Biochemist: The site on this target, a DUF3572 domain-containing protein from Alphaproteobacteria, sets greasy helical surfaces beside a polar, acidic helix end. An antibody Fv has to cover the first while offering hydrogen bonds to the second.

Target sequence: MKAEEAETIAIRALAFIASDPEALNGFLRMTGIAPETLAPRAGDPEILGGVLDFLLGNESRLLAFSESEGLDPRLPAAARRALPGADIGDEWSGA

Starting design: VH: EVQLVESGGGLVQPGGSLRLSCAASGFTVSSRAMSWVRQAPGKGLEWVATIKGSSGSTYYLDSVKGRFTISRDSSKNTLYLQMNSLRAEDTAVYYCAPNYGNLPDYWGQGTLVTVSS VL: DIQMTQSPSSLSASVGDRVTITCKASQNIDISLAWYQQKPGKAPKTLIYLVANLHTGVPSRFSGSGSGTDFTLTISSLQPEDFATYFCLQNIKNKMTFGQGTKVEIK

Structural biologist: All structures and outcomes here are inferred from computed models, not measured. Numbering runs sequentially along each chain, and binder residues are marked VH or VL. Initially, VL covers the target's nonpolar face, including I11, L14, A15, A18 and A39, while VH hydrogen-bonds to target S19 and the stretch from E67 to G70. Each trial is compared with the working design, the best so far.

Biochemist: Does VL Y49D/N91I make the binder stick better?

Structural biologist: No, predicted binding is worse. Framework residue VL Y49 rests against target I11, and aspartate, short and charged, loses that nonpolar contact. VL 91 only grazes target S19 either way. The missing ring is a plausible cause, though neither swap is tested alone.

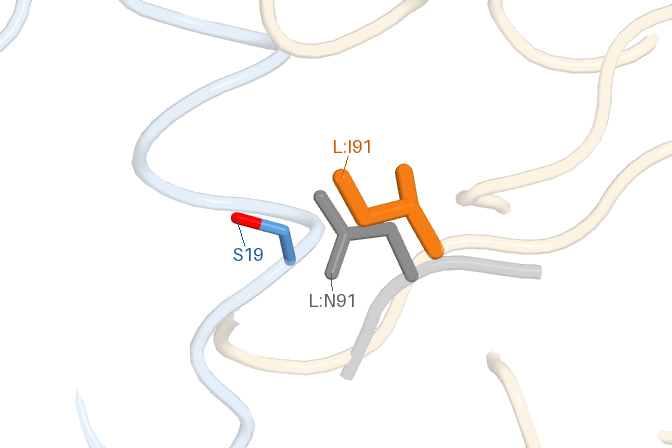
VL N91I near target S19, with the old side chain gray, the new one orange and target residues blue. In every panel, a dashed line is a polar contact in that particular model; the description keeps to bonds found in a majority of the models.

Biochemist: Which direction does affinity move with VH R32Y/S55R and VL S32A?

Structural biologist: Sharply downward in the prediction, with no reliable pose. In the working design, VH R32 skims target S68 to G70, VH S55 makes a backbone hydrogen bond to target E67, and VL S32 touches target A18. The contacts don't single out a culprit.

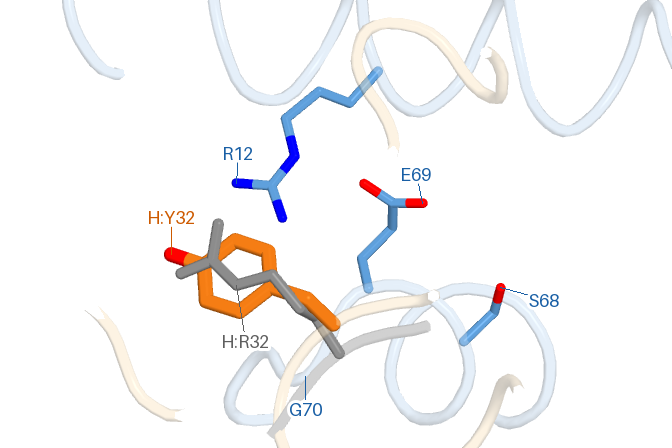
VH R32Y overlaid on the earlier pose, with target R12, S68, E69 and G70.

Biochemist: Is VH K52R with VL L50Q worth synthesizing for tighter binding?

Structural biologist: No, it is predicted to bind far worse, and its placement is uncertain. VL L50, in CDR-L2, lies against target L14 and A15, which offer little to a polar glutamine. VH K52 hardly reaches target S68, but its swap could contribute too.

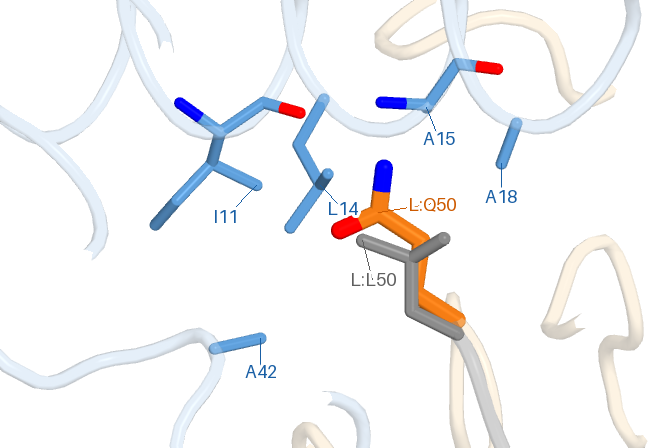
VL L50Q overlaid on the earlier pose, near target I11, L14, A15 and A18.

Biochemist: Does VH Y100N with VL I92L improve binding?

Structural biologist: No, modelled binding weakens. VH 100 loses its glancing contact with target E69, while leucine at VL 92 still meets target S19 and P21. Backbone hydrogen bonds from VH S31 and A33 to target G70 and S68 also disappear, so the effect may be indirect.

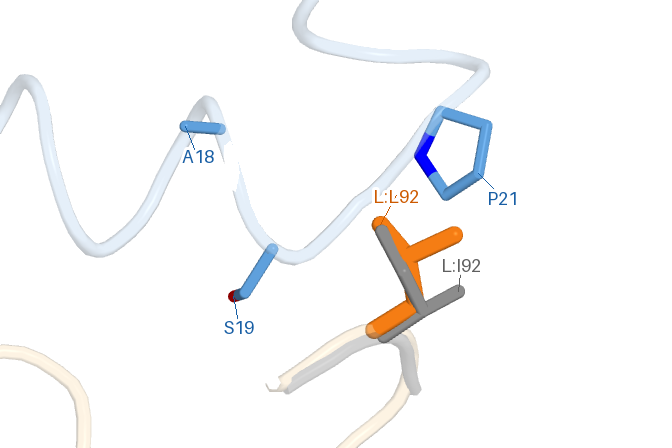
VL I92L beside target A18, S19 and P21.

Biochemist: Which way does affinity go with VL L50M/I92S?

Structural biologist: Far down, by prediction, and no convincing complex forms. Flexible methionine may fit target L14 and A15 less snugly than leucine, while serine offers much less nonpolar surface to target P21 than isoleucine. Either could matter.

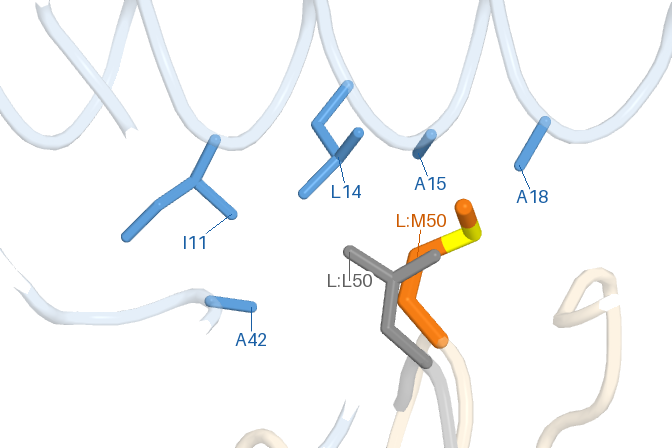
VL L50M overlaid on the earlier pose, near target I11, L14, A15 and A18.

Biochemist: Is VH G101I with VL S32L/L50A worth making?

Structural biologist: No, expect much weaker binding, in a different pose. VH G101 had a backbone hydrogen bond to target E69, and VL S32 touched target A18; both bulkier replacements now meet target M30. VL 50 leaves target L14 and A15, merely brushing D53 and G57. Added bulk and a shortened leucine may together spoil the original fit.

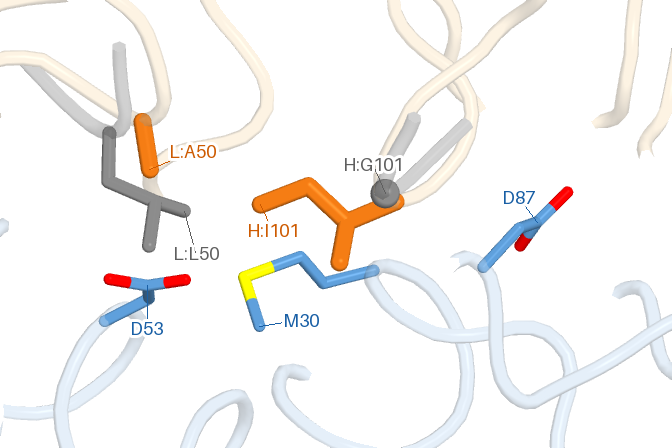
VL L50A and VH G101I, the old binder overlaid on the new pose, with target M30, D53 and D87.

Biochemist: Does VH K52N with VL I31T/K93H tighten binding?

Structural biologist: No, the prediction is far worse, without a dependable pose. VL I31 nestles among target A18, P35, L38 and A39, a nonpolar patch that probably suits threonine less. The other swaps alter VL K93, which touches target P21 and pairs backbones with S19, and VH K52, at the fringe of target S68.

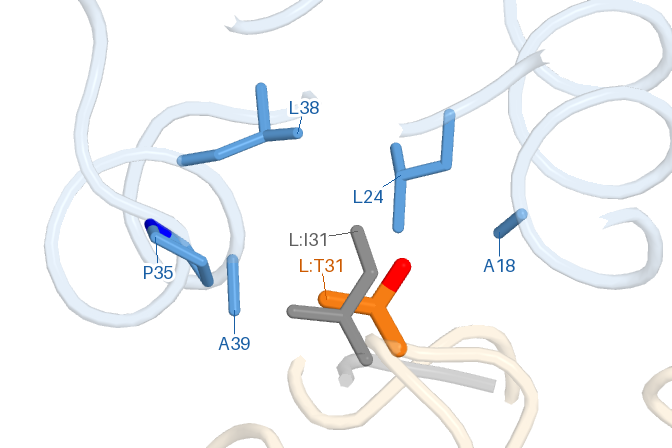
VL I31T overlaid on the earlier pose, with target A18, P35, L38 and A39.

Biochemist: Where does affinity move with VH S31L/A33T and VL I31W?

Structural biologist: Steeply downward in the model, which cannot settle on a pose. Tryptophan may be too large for the patch VL I31 fills. VH S31 and A33 bond to the target backbone at G70 and S68, and larger side chains might disturb that close approach.

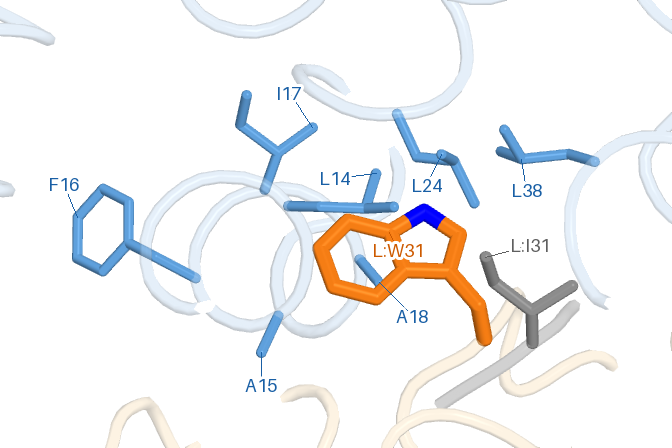
VL I31W overlaid on the earlier pose, near target L14, A18, L24 and L38.

Biochemist: Would VH A33G with VL A52S be worth synthesizing?

Structural biologist: No, predicted binding is far poorer, with no trustworthy pose. VH A33 bonds to target S68 through its backbone, which glycine retains, and VL A52 only skirts target A39 and P40. Glycine might loosen the loop, but the contacts don't explain so large a drop.

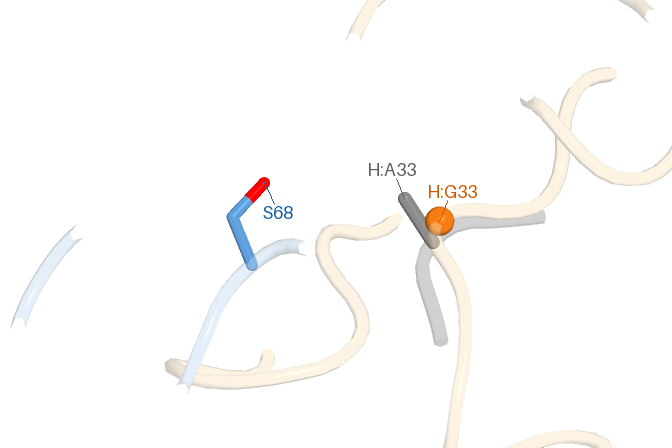
VH A33G overlaid on the earlier pose, beside target S68.

Biochemist: Does VH S55R with VL N53L make it stick better?

Structural biologist: Yes, predicted binding improves, and this becomes the working design. VL 53 trades a hydrogen bond to the target A39 backbone for nonpolar contact with target I11 and A42. VH 55 loses its bond to target E67 and finds no stable partner. Leucine extending the greasy contact seems the likelier explanation, though the swaps come together.

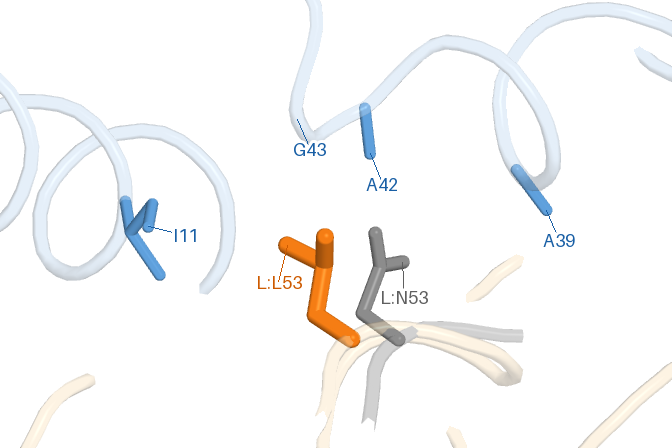
VL N53L among target I11, A39, A42 and G43.

Biochemist: Which direction does affinity take with VH R32Y/A33D/Y100Q?

Structural biologist: Strongly downward, as computed. Tyrosine at VH 32 removes a like-charge encounter with target R12, and VH D33 hydrogen-bonds to target S68, replacing alanine's backbone bond and close fit. But VH 100 gives up its ring's contact with target T8 and R12, and VH N102 leaves target F16. Those losses may outweigh the charge relief.

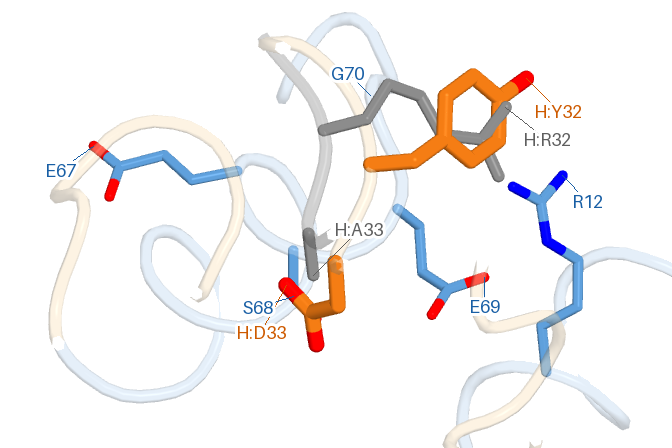
VH R32Y/A33D with target R12 and E67 to G70.

Biochemist: Is VH G53R alone worth making?

Structural biologist: No, it is predicted to bind far worse. Glycine scarcely touches target E67, whereas arginine forms a salt bridge, bonds to its backbone and reaches target G70. Yet VH A33 loses target S68, and VH N102 loses target F16. Accommodating arginine in CDR-H2 apparently costs more than the new contacts repay.

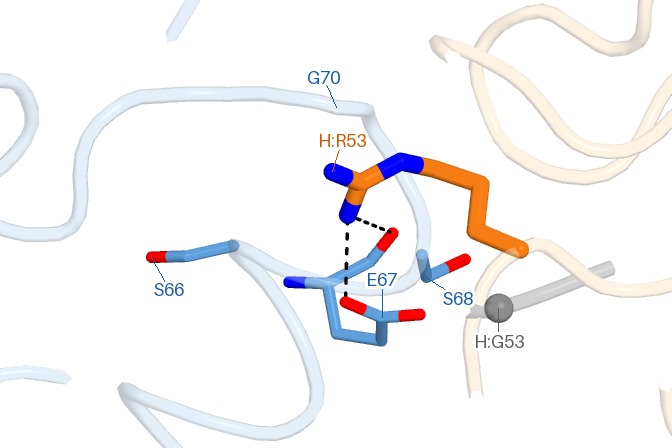
VH G53R, the old binder overlaid on the new pose, with target S66, E67, S68 and G70.

Biochemist: Does VL V51D improve binding?

Structural biologist: No, modelled binding falls a long way. Aspartate still touches target A39, as valine did, and VL A52 joins it, but a methyl group cannot compensate a carboxylate for lost water. That probably unsettles the fit, since contacts with target A18, F16 and S68 vanish elsewhere.

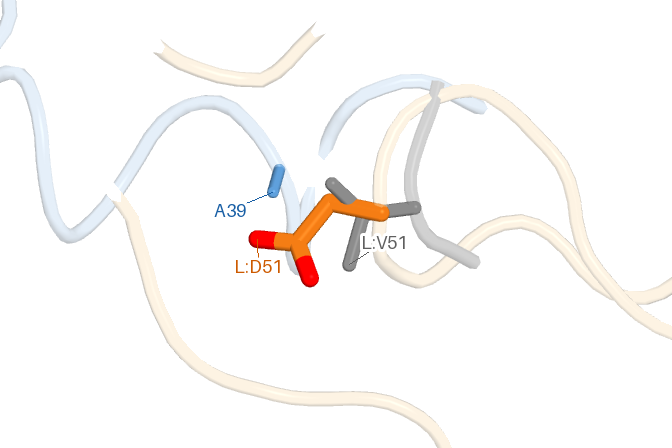
VL V51D against target A39.

Biochemist: Which way does affinity move with VH S31N/G101R and VL L53V?

Structural biologist: Far downward in the prediction, leaving no credible pose. VH S31 and G101 make backbone hydrogen bonds to target G70 and E69, and arginine may not fit where glycine sat. Valine at VL 53 may also fall short of target I11 and A42. Their separate effects are unknown.

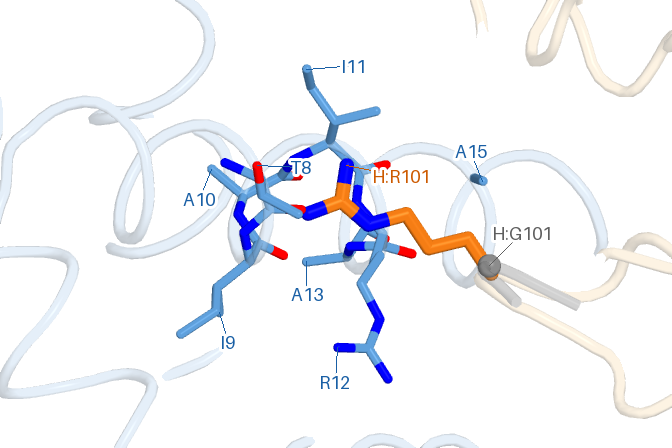
VH G101R overlaid on the earlier pose, near target T8, I11, R12 and A15.

Biochemist: Is VL D30G worth synthesizing?

Structural biologist: Yes, it is predicted to bind better, and it carries forward. In CDR-L1, aspartate pressed against target L24, which glycine only brushes. Removing a charge from beside a leucine may help, as may backbone freedom. The gain comes despite losing the backbone bond between VH A33 and target S68.

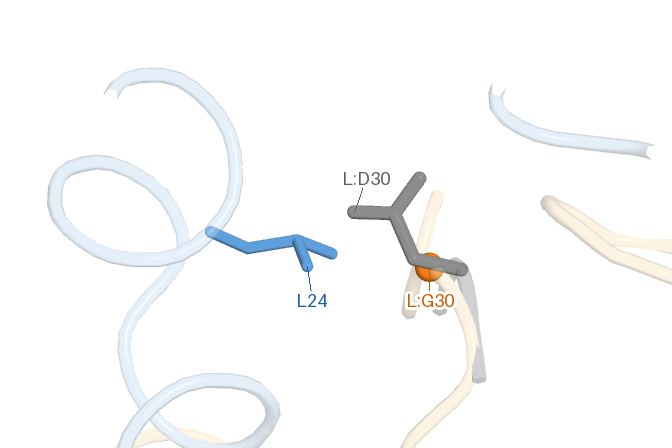
VL D30G beside target L24.

Biochemist: Does VH R32S/Y100D/L103F make it stick better?

Structural biologist: Yes, computed binding improves, so all three join the working design. VH 100 shifts from target T8 to R12, whose positive charge should suit aspartate, although target E69 is unfavorably close. VH 32 and 103 have no lasting target contact before or after. VH N102 gains contact and a hydrogen bond with target A15, and VH R55 settles against target E67. No single swap can take the credit.

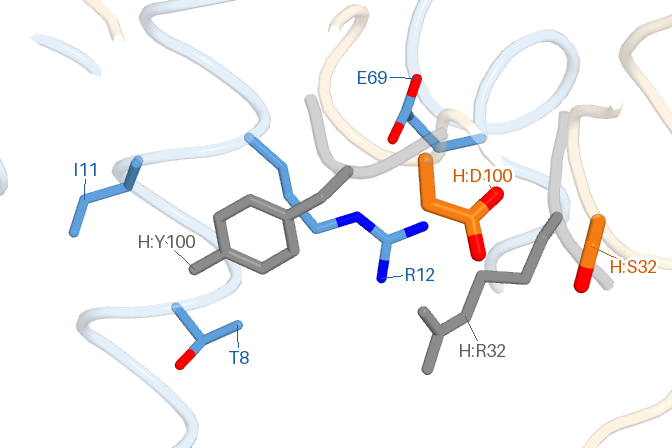
VH Y100D/R32S with target T8, I11, R12 and E69.

Biochemist: Where does affinity go with the reversion VH R55S?

Structural biologist: Essentially nowhere, by prediction, so arginine stays. Both residues make a backbone hydrogen bond to target E67, and serine replaces arginine's packing with another hydrogen bond. That suggests VL N53L supplied the earlier gain, though the background has since changed.

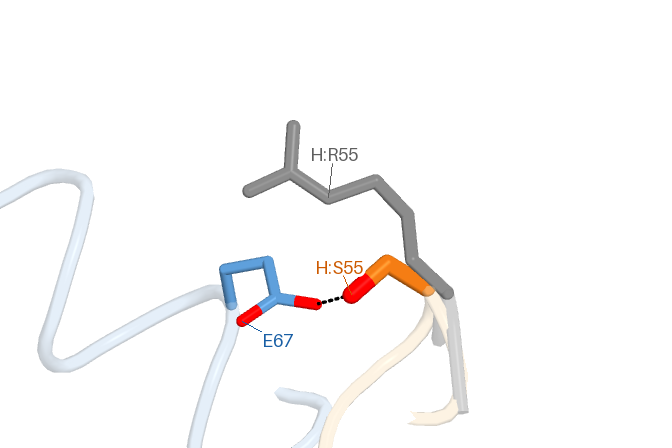
VH R55S beside target E67.

Biochemist: Is VH S54Y worth making?

Structural biologist: Probably not; predicted binding looks unchanged, so serine remains. Tyrosine keeps backbone bonding to target E67, gives up serine's other bond there, and leans on and hydrogen-bonds to target G70. VL K93 also gains a salt bridge with target D20. The added contacts bring no clear benefit.

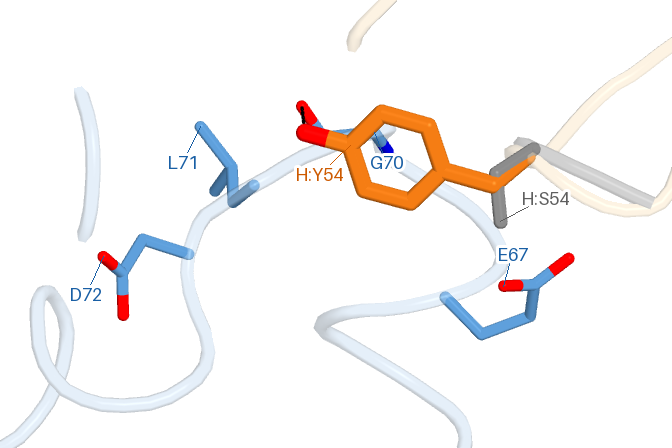
VH S54Y with target E67, G70, L71 and D72.

Biochemist: Which design comes out best overall?

Structural biologist: The one carrying VH R32S/S55R/Y100D/L103F and VL D30G/N53L. Its modelled interface is confident, and its predicted binding is far better than the start's.

Final design: VH: EVQLVESGGGLVQPGGSLRLSCAASGFTVSSSAMSWVRQAPGKGLEWVATIKGSRGSTYYLDSVKGRFTISRDSSKNTLYLQMNSLRAEDTAVYYCAPNDGNFPDYWGQGTLVTVSS VL: DIQMTQSPSSLSASVGDRVTITCKASQNIGISLAWYQQKPGKAPKTLIYLVALLHTGVPSRFSGSGSGTDFTLTISSLQPEDFATYFCLQNIKNKMTFGQGTKVEIK

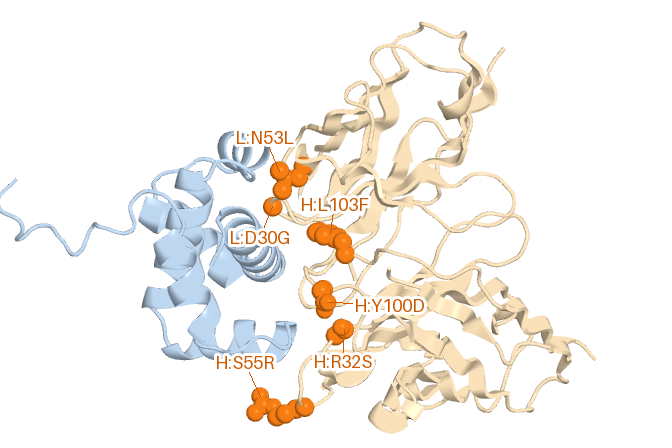
The final complex, target pale blue and binder pale orange, with side chains that differ from the start as orange spheres.

Biochemist: What does this target want from a binder?

Structural biologist: The predictions favor well-fitted hydrophobic side chains on its nonpolar face: VL Y49 and L53 on target I11, VL L50 on L14 and A15, VL V51 on A39, VL I31 on A18 and L38, and VL I92 on P21. Much of that evidence comes from combined swaps.

On the polar side, they favor close hydrogen bonding: VH 52 to 55 along target E67 and S68, VH G101 to E69, and VH N102 and the VL K93 backbone to S19. Aspartate at VH 100 is accommodated beside target R12, and VH 54 and 55 each tolerate a small or a large side chain.

They argue against acids facing nonpolar target residues, as at VL 30 and 51, against arginine at VH 53 and, less certainly, against bulk at VH 101. An extra salt bridge is not expected to help if it disrupts the surrounding fit.